# Antibody Fv design against an HMA domain-containing protein

The target is an HMA domain-containing protein from Pseudomonadota.

Target sequence: MTTLTIPDMHCGKCRASVEAALRGLEQVRDVCFDAEARLAHVIGDASDPTLIAVLNDIGFDAQIQP

Starting Fv, numbered sequentially along the heavy (H:) and light (L:) chains: VH: EVKLVESGGGLVKPGGSLKLSCAASGFTLDLGYMSWIRQTPEKRLEWVATIRLFFDTTYYPDSVKGRFTISKDNARNTLYLQMSSLRSGDTALYYCTRNIYTEGSEHVWGQGTTVTVSS VL: DVLMTQTPLSLPVSLGDQASISCRSSQSLLASNGLTNLEWYLQKPGQSPKLLIYKVSNRASGVPDRFSGSGSGTDFTLKISRVEAEDLGVYYCFQRLENRGTFGSGTKLEIK

Modelled complex:
Amino acid sequence: MTTLTIPDMHCGKCRASVEAALRGLEQVRDVCFDAEARLAHVIGDASDPTLIAVLNDIGFDAQIQP
Amino acid sequence: EVKLVESGGGLVKPGGSLKLSCAASGFTLDLGYMSWIRQTPEKRLEWVATIRLFFDTTYYPDSVKGRFTISKDNARNTLYLQMSSLRSGDTALYYCTRNIYTEGSEHVWGQGTTVTVSS
Amino acid sequence: DVLMTQTPLSLPVSLGDQASISCRSSQSLLASNGLTNLEWYLQKPGQSPKLLIYKVSNRASGVPDRFSGSGSGTDFTLKISRVEAEDLGVYYCFQRLENRGTFGSGTKLEIK
């Protein structure tokens, strides 16, 4: 499980866009969110750079939370 | 097919204004980034403006800040560059670009539209 | 603003040669998210620029593996292992630190 911090995920539309981008990856099996903390928990085999890059392409910055 | 077509270039006097259009097809203007980039007669490339589509956040270099405005119209699927207080240094071929890079995506430039600022 | 110094300005080659183009930035291009948005473009005569490399070393779709990018911090290199006629034109590096972009001045790759 990879946890991403997504500072610009302020709203339901933001979360929906992020969710659609992450679930569009074949290697992602599931995603769940902590909206207050601006976190996404990604379950699957996608690499950390791949997760960051796909979100960057839709205009959202992300960082891996250790 | 993802495609970008610029229009609206022409001859304008210093101090004048011009609005460029970039018609997009094959994608919607809702996510990601788009930019205007210009090429001077000396063949230098210069970044001019970027819009972060979801938030409508805009970015400009100091050379055009306050004179140029990037915007979009989702209903027309079109990106714009409003230029004002034009100078001879703004003479260039203006390209519209889609800034997308991940595997399976198309990074696209249009063919450009020419702006000439001359007395 | 970040200055991009590109060398050489002109690079005459014979077909089949290796070519190397350098870009240096006035400050580190490493962003806070661990990414470096450094790109390479080729512009052939009469055409729009075409993306070759993004994020330092990733080849864009359809770009042959004879193109490779490398570097970190302030120093970046584009290499062409075996120059072909279709590779001739002007190469530009481009950085996008904090959504503020700067191009290098270009390197003209031409036949000796």

All structures and effects described here are computed predictions, and none has been measured experimentally.

## Round 1. H:Y33H

H:Y33, in CDR-H1, rests against target loop residue G59. With H:Y33H, the binder is predicted to bind about as before. Histidine only grazes target N56 and G59, while L:L35 gains contact with A53 and N56 and L:S32 loses its backbone hydrogen bond to Q63. A smaller ring seems tolerable, but the change is not kept.

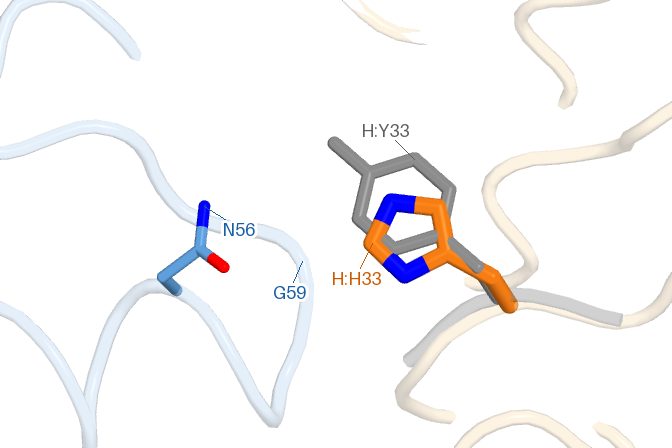
H:Y33H beside target N56 and G59, with the old side chain gray, the new one orange and target residues blue. Only one of the repeated predictions is pictured each time, with dashes for its possible hydrogen bonds; only those that persist from model to model count as bonds in the text.

## Round 2. H:Y101A

H:Y101, in CDR-H3, hydrogen-bonds through its backbone to D57 on a target helix. H:Y101A appears to have little effect on predicted binding. Alanine makes only marginal contact with D57, suggesting that the ring contributes little here. Tyrosine stays.

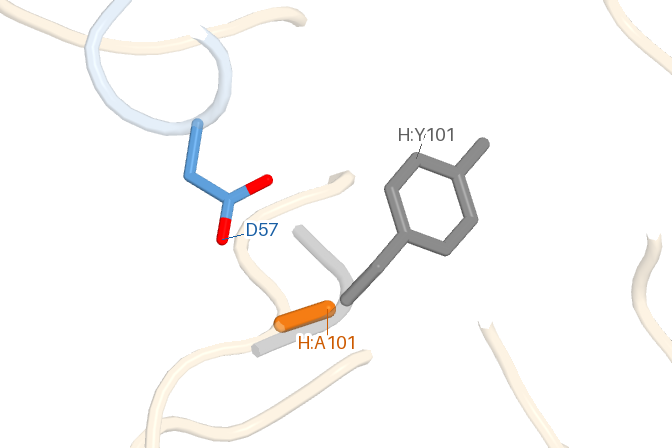
H:Y101A with target D57.

## Round 3. H:F55Y and H:Y101L

H:F55, in CDR-H2, packs against target D8, C14 and F60, and H:Y101 supplies the backbone bond to D57. Together, H:F55Y and H:Y101L greatly weaken predicted binding and are discarded. No reliable binding pose emerges. The tolerance of alanine at H:101 casts suspicion on the added hydroxyl at H:55, but neither change is isolated.

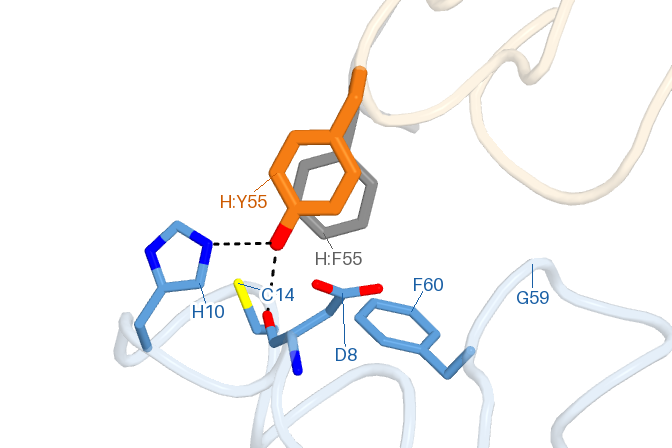
H:F55Y with target D8, H10, C14, G59 and F60.

## Round 4. H:I100R

H:I100, in CDR-H3, lies against target D57. The expected effect of H:I100R on affinity is beneficial, and the variant becomes the parent sequence.

Arginine keeps the packing and adds a salt bridge to D57, which H:Y101 now also packs against. The L:L35 gains and L:S32 loss seen in round 1 recur, so they probably matter less than giving the carboxylate a positive partner in place of a hydrocarbon.

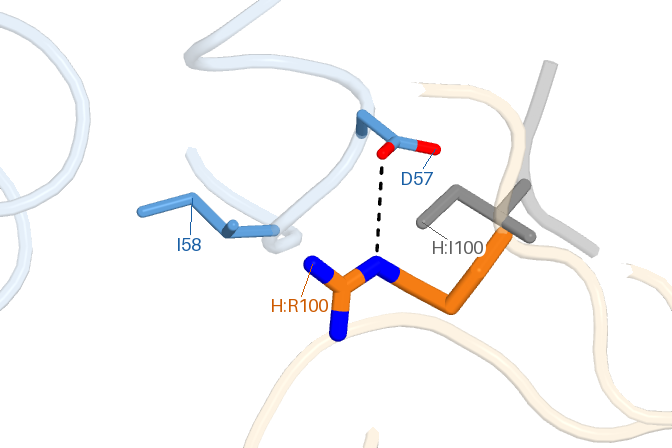
H:I100R with target D57 and I58.

## Round 5. H:E106Q

H:E106, in CDR-H3, has no persistent contact with the target. With H:E106Q, modelled binding is essentially unchanged. Glutamine makes no lasting contact either, so this charge is probably too remote to matter. The parent sequence stands.

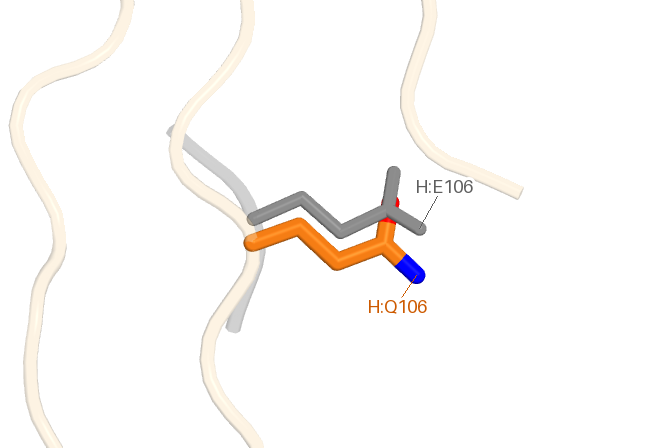
H:E106Q, with no target residue close enough to draw.

## Round 6. H:L31S and L:N33Y

H:L31, in CDR-H1, brushes target S17, I58 and F60, while L:N33, in CDR-L1, sits against I52. H:L31S with L:N33Y appears to impair predicted binding severely and is dropped. The complex cannot be modelled with confidence. Lost hydrophobic surface at H:31 or crowding at L:33 could each be responsible.

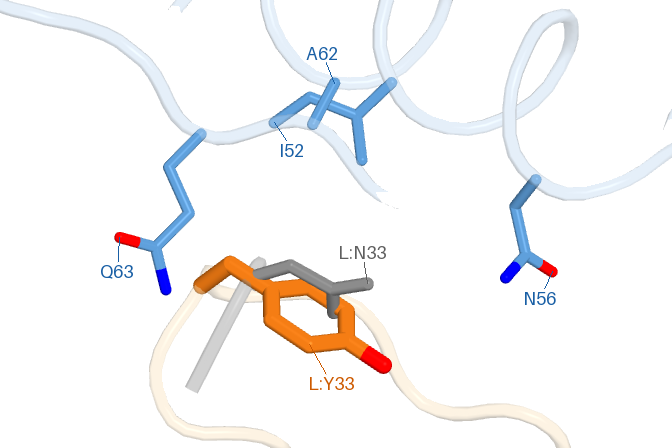
L:N33Y, overlaid on the parent's pose, with target I52, N56, A62 and Q63.

## Round 7. H:G32D and H:N99T

H:G32, in CDR-H1, forms a backbone-to-backbone hydrogen bond with target I58, and H:N99, in CDR-H3, lightly contacts D57. The pair H:G32D and H:N99T sharply weakens computed binding and is not kept. The binder has no dependable pose. Aspartate would add bulk and negative charge near target D57, although threonine may also contribute.

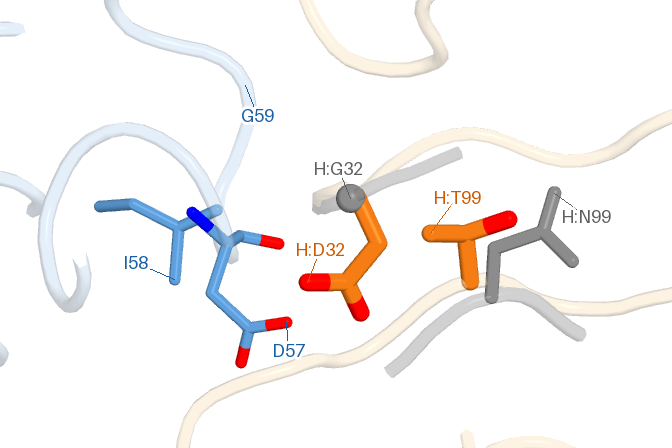
H:G32D and H:N99T with target D57, I58 and G59.

## Round 8. H:G32W and H:T102Y

H:G32 bonds to the target I58 backbone, while H:T102, in CDR-H3, packs against V54 and D57 and hydrogen-bonds to D57 through both backbone and side chain. The expected effect of H:G32W with H:T102Y on affinity is strongly detrimental, and both are discarded. No well-defined complex is predicted. Either large ring might obstruct the close approach these small residues allow.

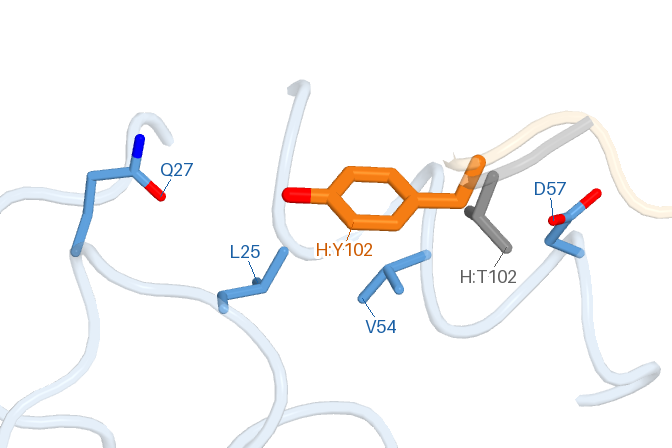
H:T102Y with target L25, Q27, V54 and D57.

## Round 9. H:G32F

H:G32, the backbone partner of target I58, now changes alone. With H:G32F, the binder is predicted to bind less avidly, so glycine stays.

Phenylalanine preserves the backbone bond and packs against D57 and I58, but H:R100 loses both its packing and its salt bridge with D57. A side chain here probably competes for the space arginine needs, which is also consistent with rounds 7 and 8.

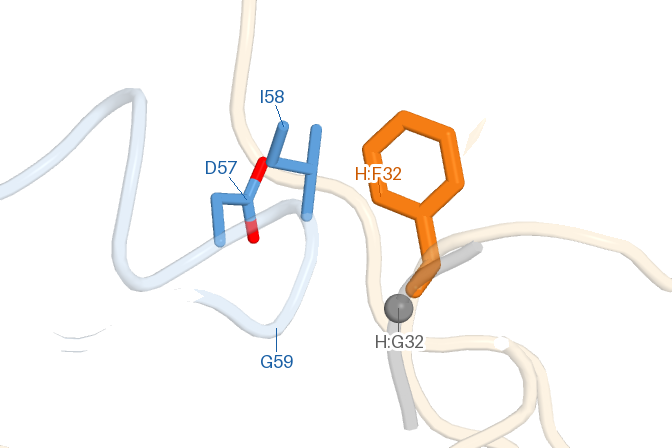
H:G32F with target D57, I58 and G59.

## Round 10. H:F55M

The H:F55 ring covers target D8, C14 and F60. H:F55M appears to impair binding in the prediction and is not carried forward. Methionine retains only the D8 contact, and H:F54 loses target K13, although H:L31 settles against S17. The likely cost is giving up the packing on C14 and F60 without a strong interaction in return.

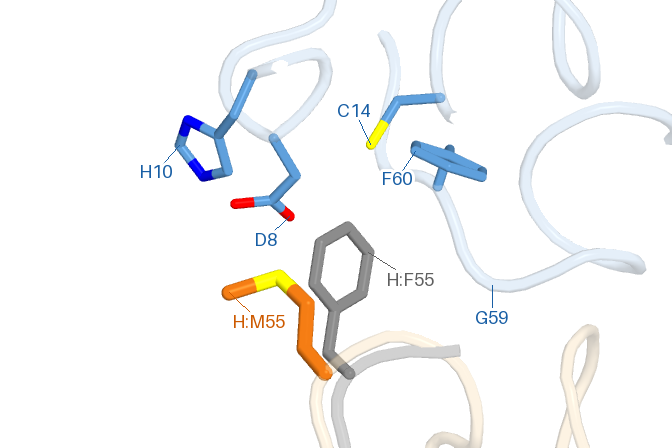
H:F55M with target D8, H10, C14, G59 and F60.

## Round 11. L:N37L and L:K55R

L:N37, in CDR-L1, grazes target N56, and L:K55, in CDR-L2, packs against A53 on the same helix. Together, L:N37L and L:K55R strengthen predicted binding, and both enter the parent sequence.

The new residues make the same contacts as the old, while L:N33 gains a hydrogen bond to target D61. A subtle repositioning of the light chain may help, but the contacts do not show which change is responsible.

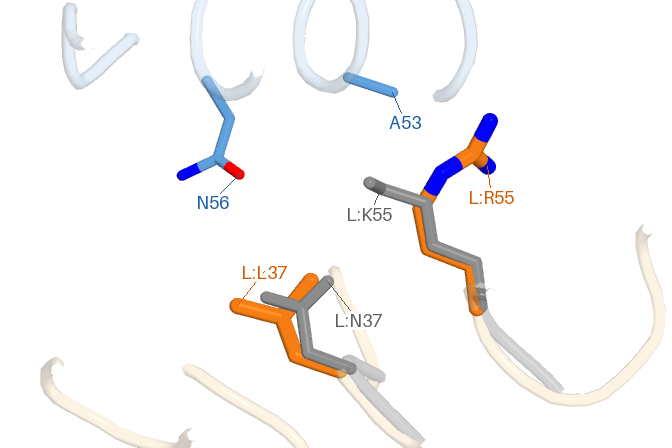
L:K55R and L:N37L with target A53 and N56.

## Round 12. H:Y33P

H:Y33 packs against target G59, next to the backbone bond made by H:G32. The expected effect of H:Y33P on affinity is highly detrimental, and tyrosine is retained. No credible pose is obtained. Since histidine is tolerated, the likely cause is that proline, which restricts the backbone and lacks an amide hydrogen, distorts CDR-H1.

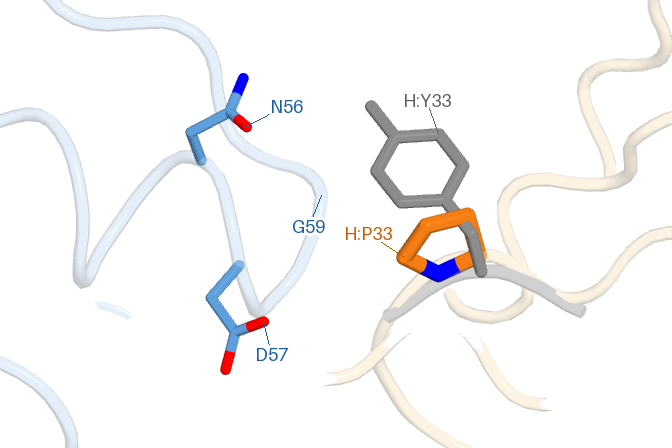
H:Y33P with target N56, D57 and G59.

## Round 13. H:F54L and L:R55E

H:F54, in CDR-H2, lies against target K13, C14 and F60, and L:R55 against A53. With H:F54L and L:R55E, the binder is predicted to bind far less avidly, and neither is kept. Its position on the target becomes uncertain. This round cannot separate the loss of the aromatic ring from the charge reversal.

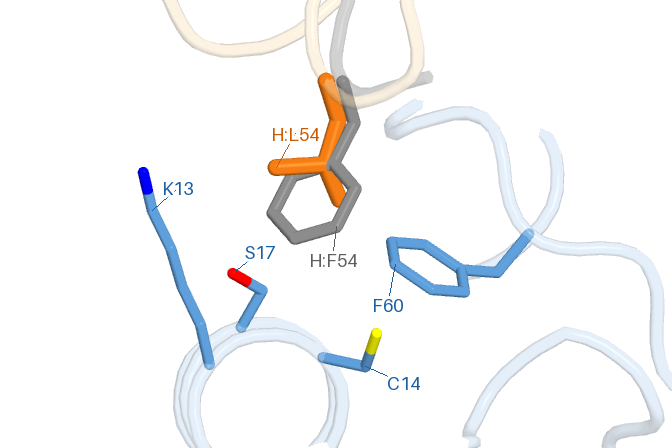
H:F54L, overlaid on the parent's pose, with target K13, C14, S17 and F60.

## Round 14. H:L31M and H:Y101F

H:L31 loosely contacts target S17, I58 and F60, while H:Y101 packs against D57 and bonds to it through the backbone. H:L31M with H:Y101F appears to impair modelled binding, so the parent sequence stands.

Methionine packs against S17 and phenylalanine keeps the backbone bond, but packing is lost between H:101 and D57 and between H:F54 and F60. These losses may explain the decline, though neither change can be singled out.

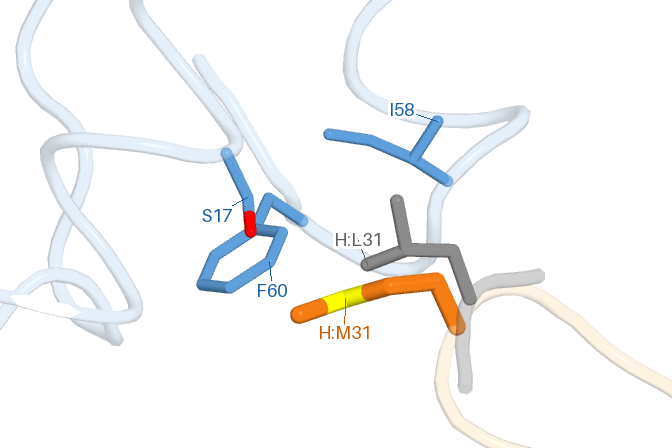
H:L31M with target S17, I58 and F60.

## Round 15. H:F55K

H:F55 contacts the acidic target loop residue D8 as well as C14 and F60. H:F55K strengthens predicted binding and joins the parent sequence.

Lysine packs against D8 and forms a salt bridge with it. H:R52, already paired with D8, gains a salt bridge to D61, and H:F54 gains D8 and G59 while leaving K13. L:N33 loses its bond to D61. Like methionine, lysine gives up C14 and F60, but charge pairing probably more than repays that loss.

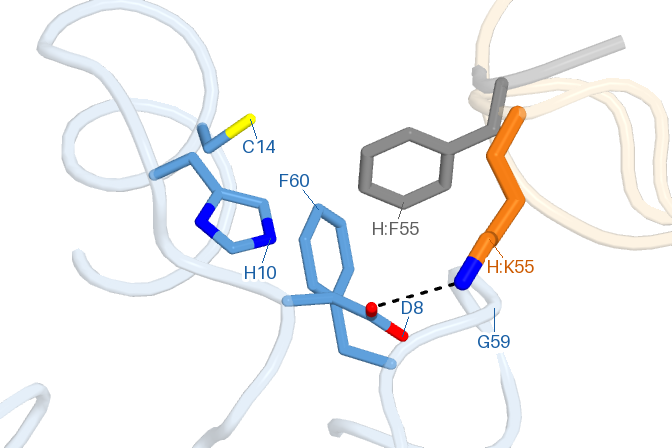
H:F55K with target D8, H10, C14, G59 and F60.

## Round 16. L:R55E

L:R55, which packs against target A53, now changes alone. The expected effect of L:R55E on affinity is strongly detrimental, so arginine stays.

Glutamate leaves A53 and only skims P49. H:K55 loses its packing on D8, and a new hydrogen bond from L:R96 to N56 evidently does not compensate. Negative charge probably suits this acidic face poorly. This change could suffice to explain round 13, leaving the effect of H:F54L unresolved.

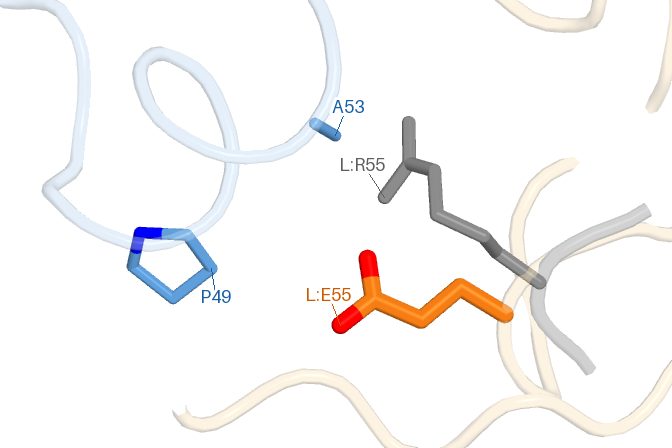
L:R55E with target P49 and A53.

## Round 17. L:L97H

L:L97, in CDR-L3, makes no sustained target contact. With L:L97H, the binder is expected to bind much as before. Histidine also stays clear of the target, and L:L35 loses contact with P49 at no apparent cost. The position seems peripheral, and the change is not kept.

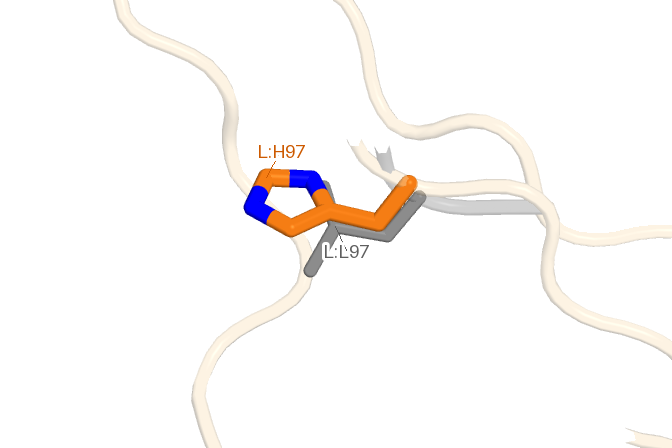
L:L97H, with no target residue close enough to draw.

## What the predictions favor

The best design comes from round 15 and carries H:F55K, H:I100R, L:N37L and L:K55R. It has a confidently modelled interface and is predicted to bind far better than the starting Fv.

Final sequence: VH: EVKLVESGGGLVKPGGSLKLSCAASGFTLDLGYMSWIRQTPEKRLEWVATIRLFKDTTYYPDSVKGRFTISKDNARNTLYLQMSSLRSGDTALYYCTRNRYTEGSEHVWGQGTTVTVSS VL: DVLMTQTPLSLPVSLGDQASISCRSSQSLLASNGLTLLEWYLQKPGQSPKLLIYRVSNRASGVPDRFSGSGSGTDFTLKISRVEAEDLGVYYCFQRLENRGTFGSGTKLEIK

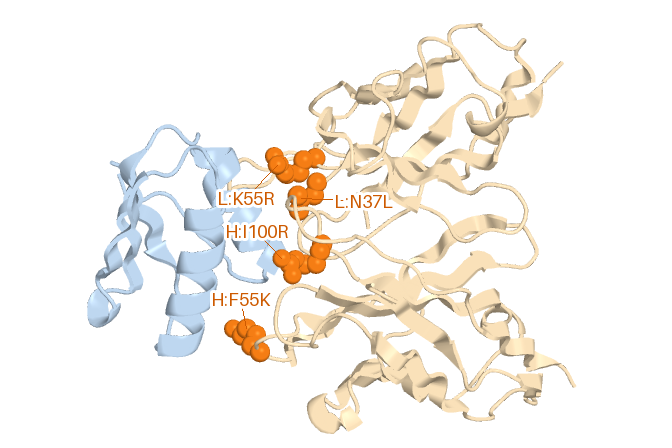
The final complex, with the target pale blue, the binder pale orange and side chains that differ from the start as orange spheres.

The predictions favor positive side chains facing the target's aspartates: H:R100 at D57, H:K55 at D8, and H:R52 at D8 and D61. Around D57, they favor glycine at H:32, which bonds to the I58 backbone and leaves room for H:R100. The small, hydrogen-bonding H:T102 and the aromatic H:F54, on target C14 and F60, also carry the modelled interface, though neither is varied alone.

On the light chain, hydrophobic L:L35 covers target P49, I52, A53 and N56, and a long basic residue is favored at L:55 beside A53. H:33 accepts histidine, H:101 accepts alanine, and H:106 and L:97 seem to offer little. The predictions argue against bulk at H:32, proline at H:33, negative charge at L:55, and removing the ring at H:55 without gaining a salt bridge.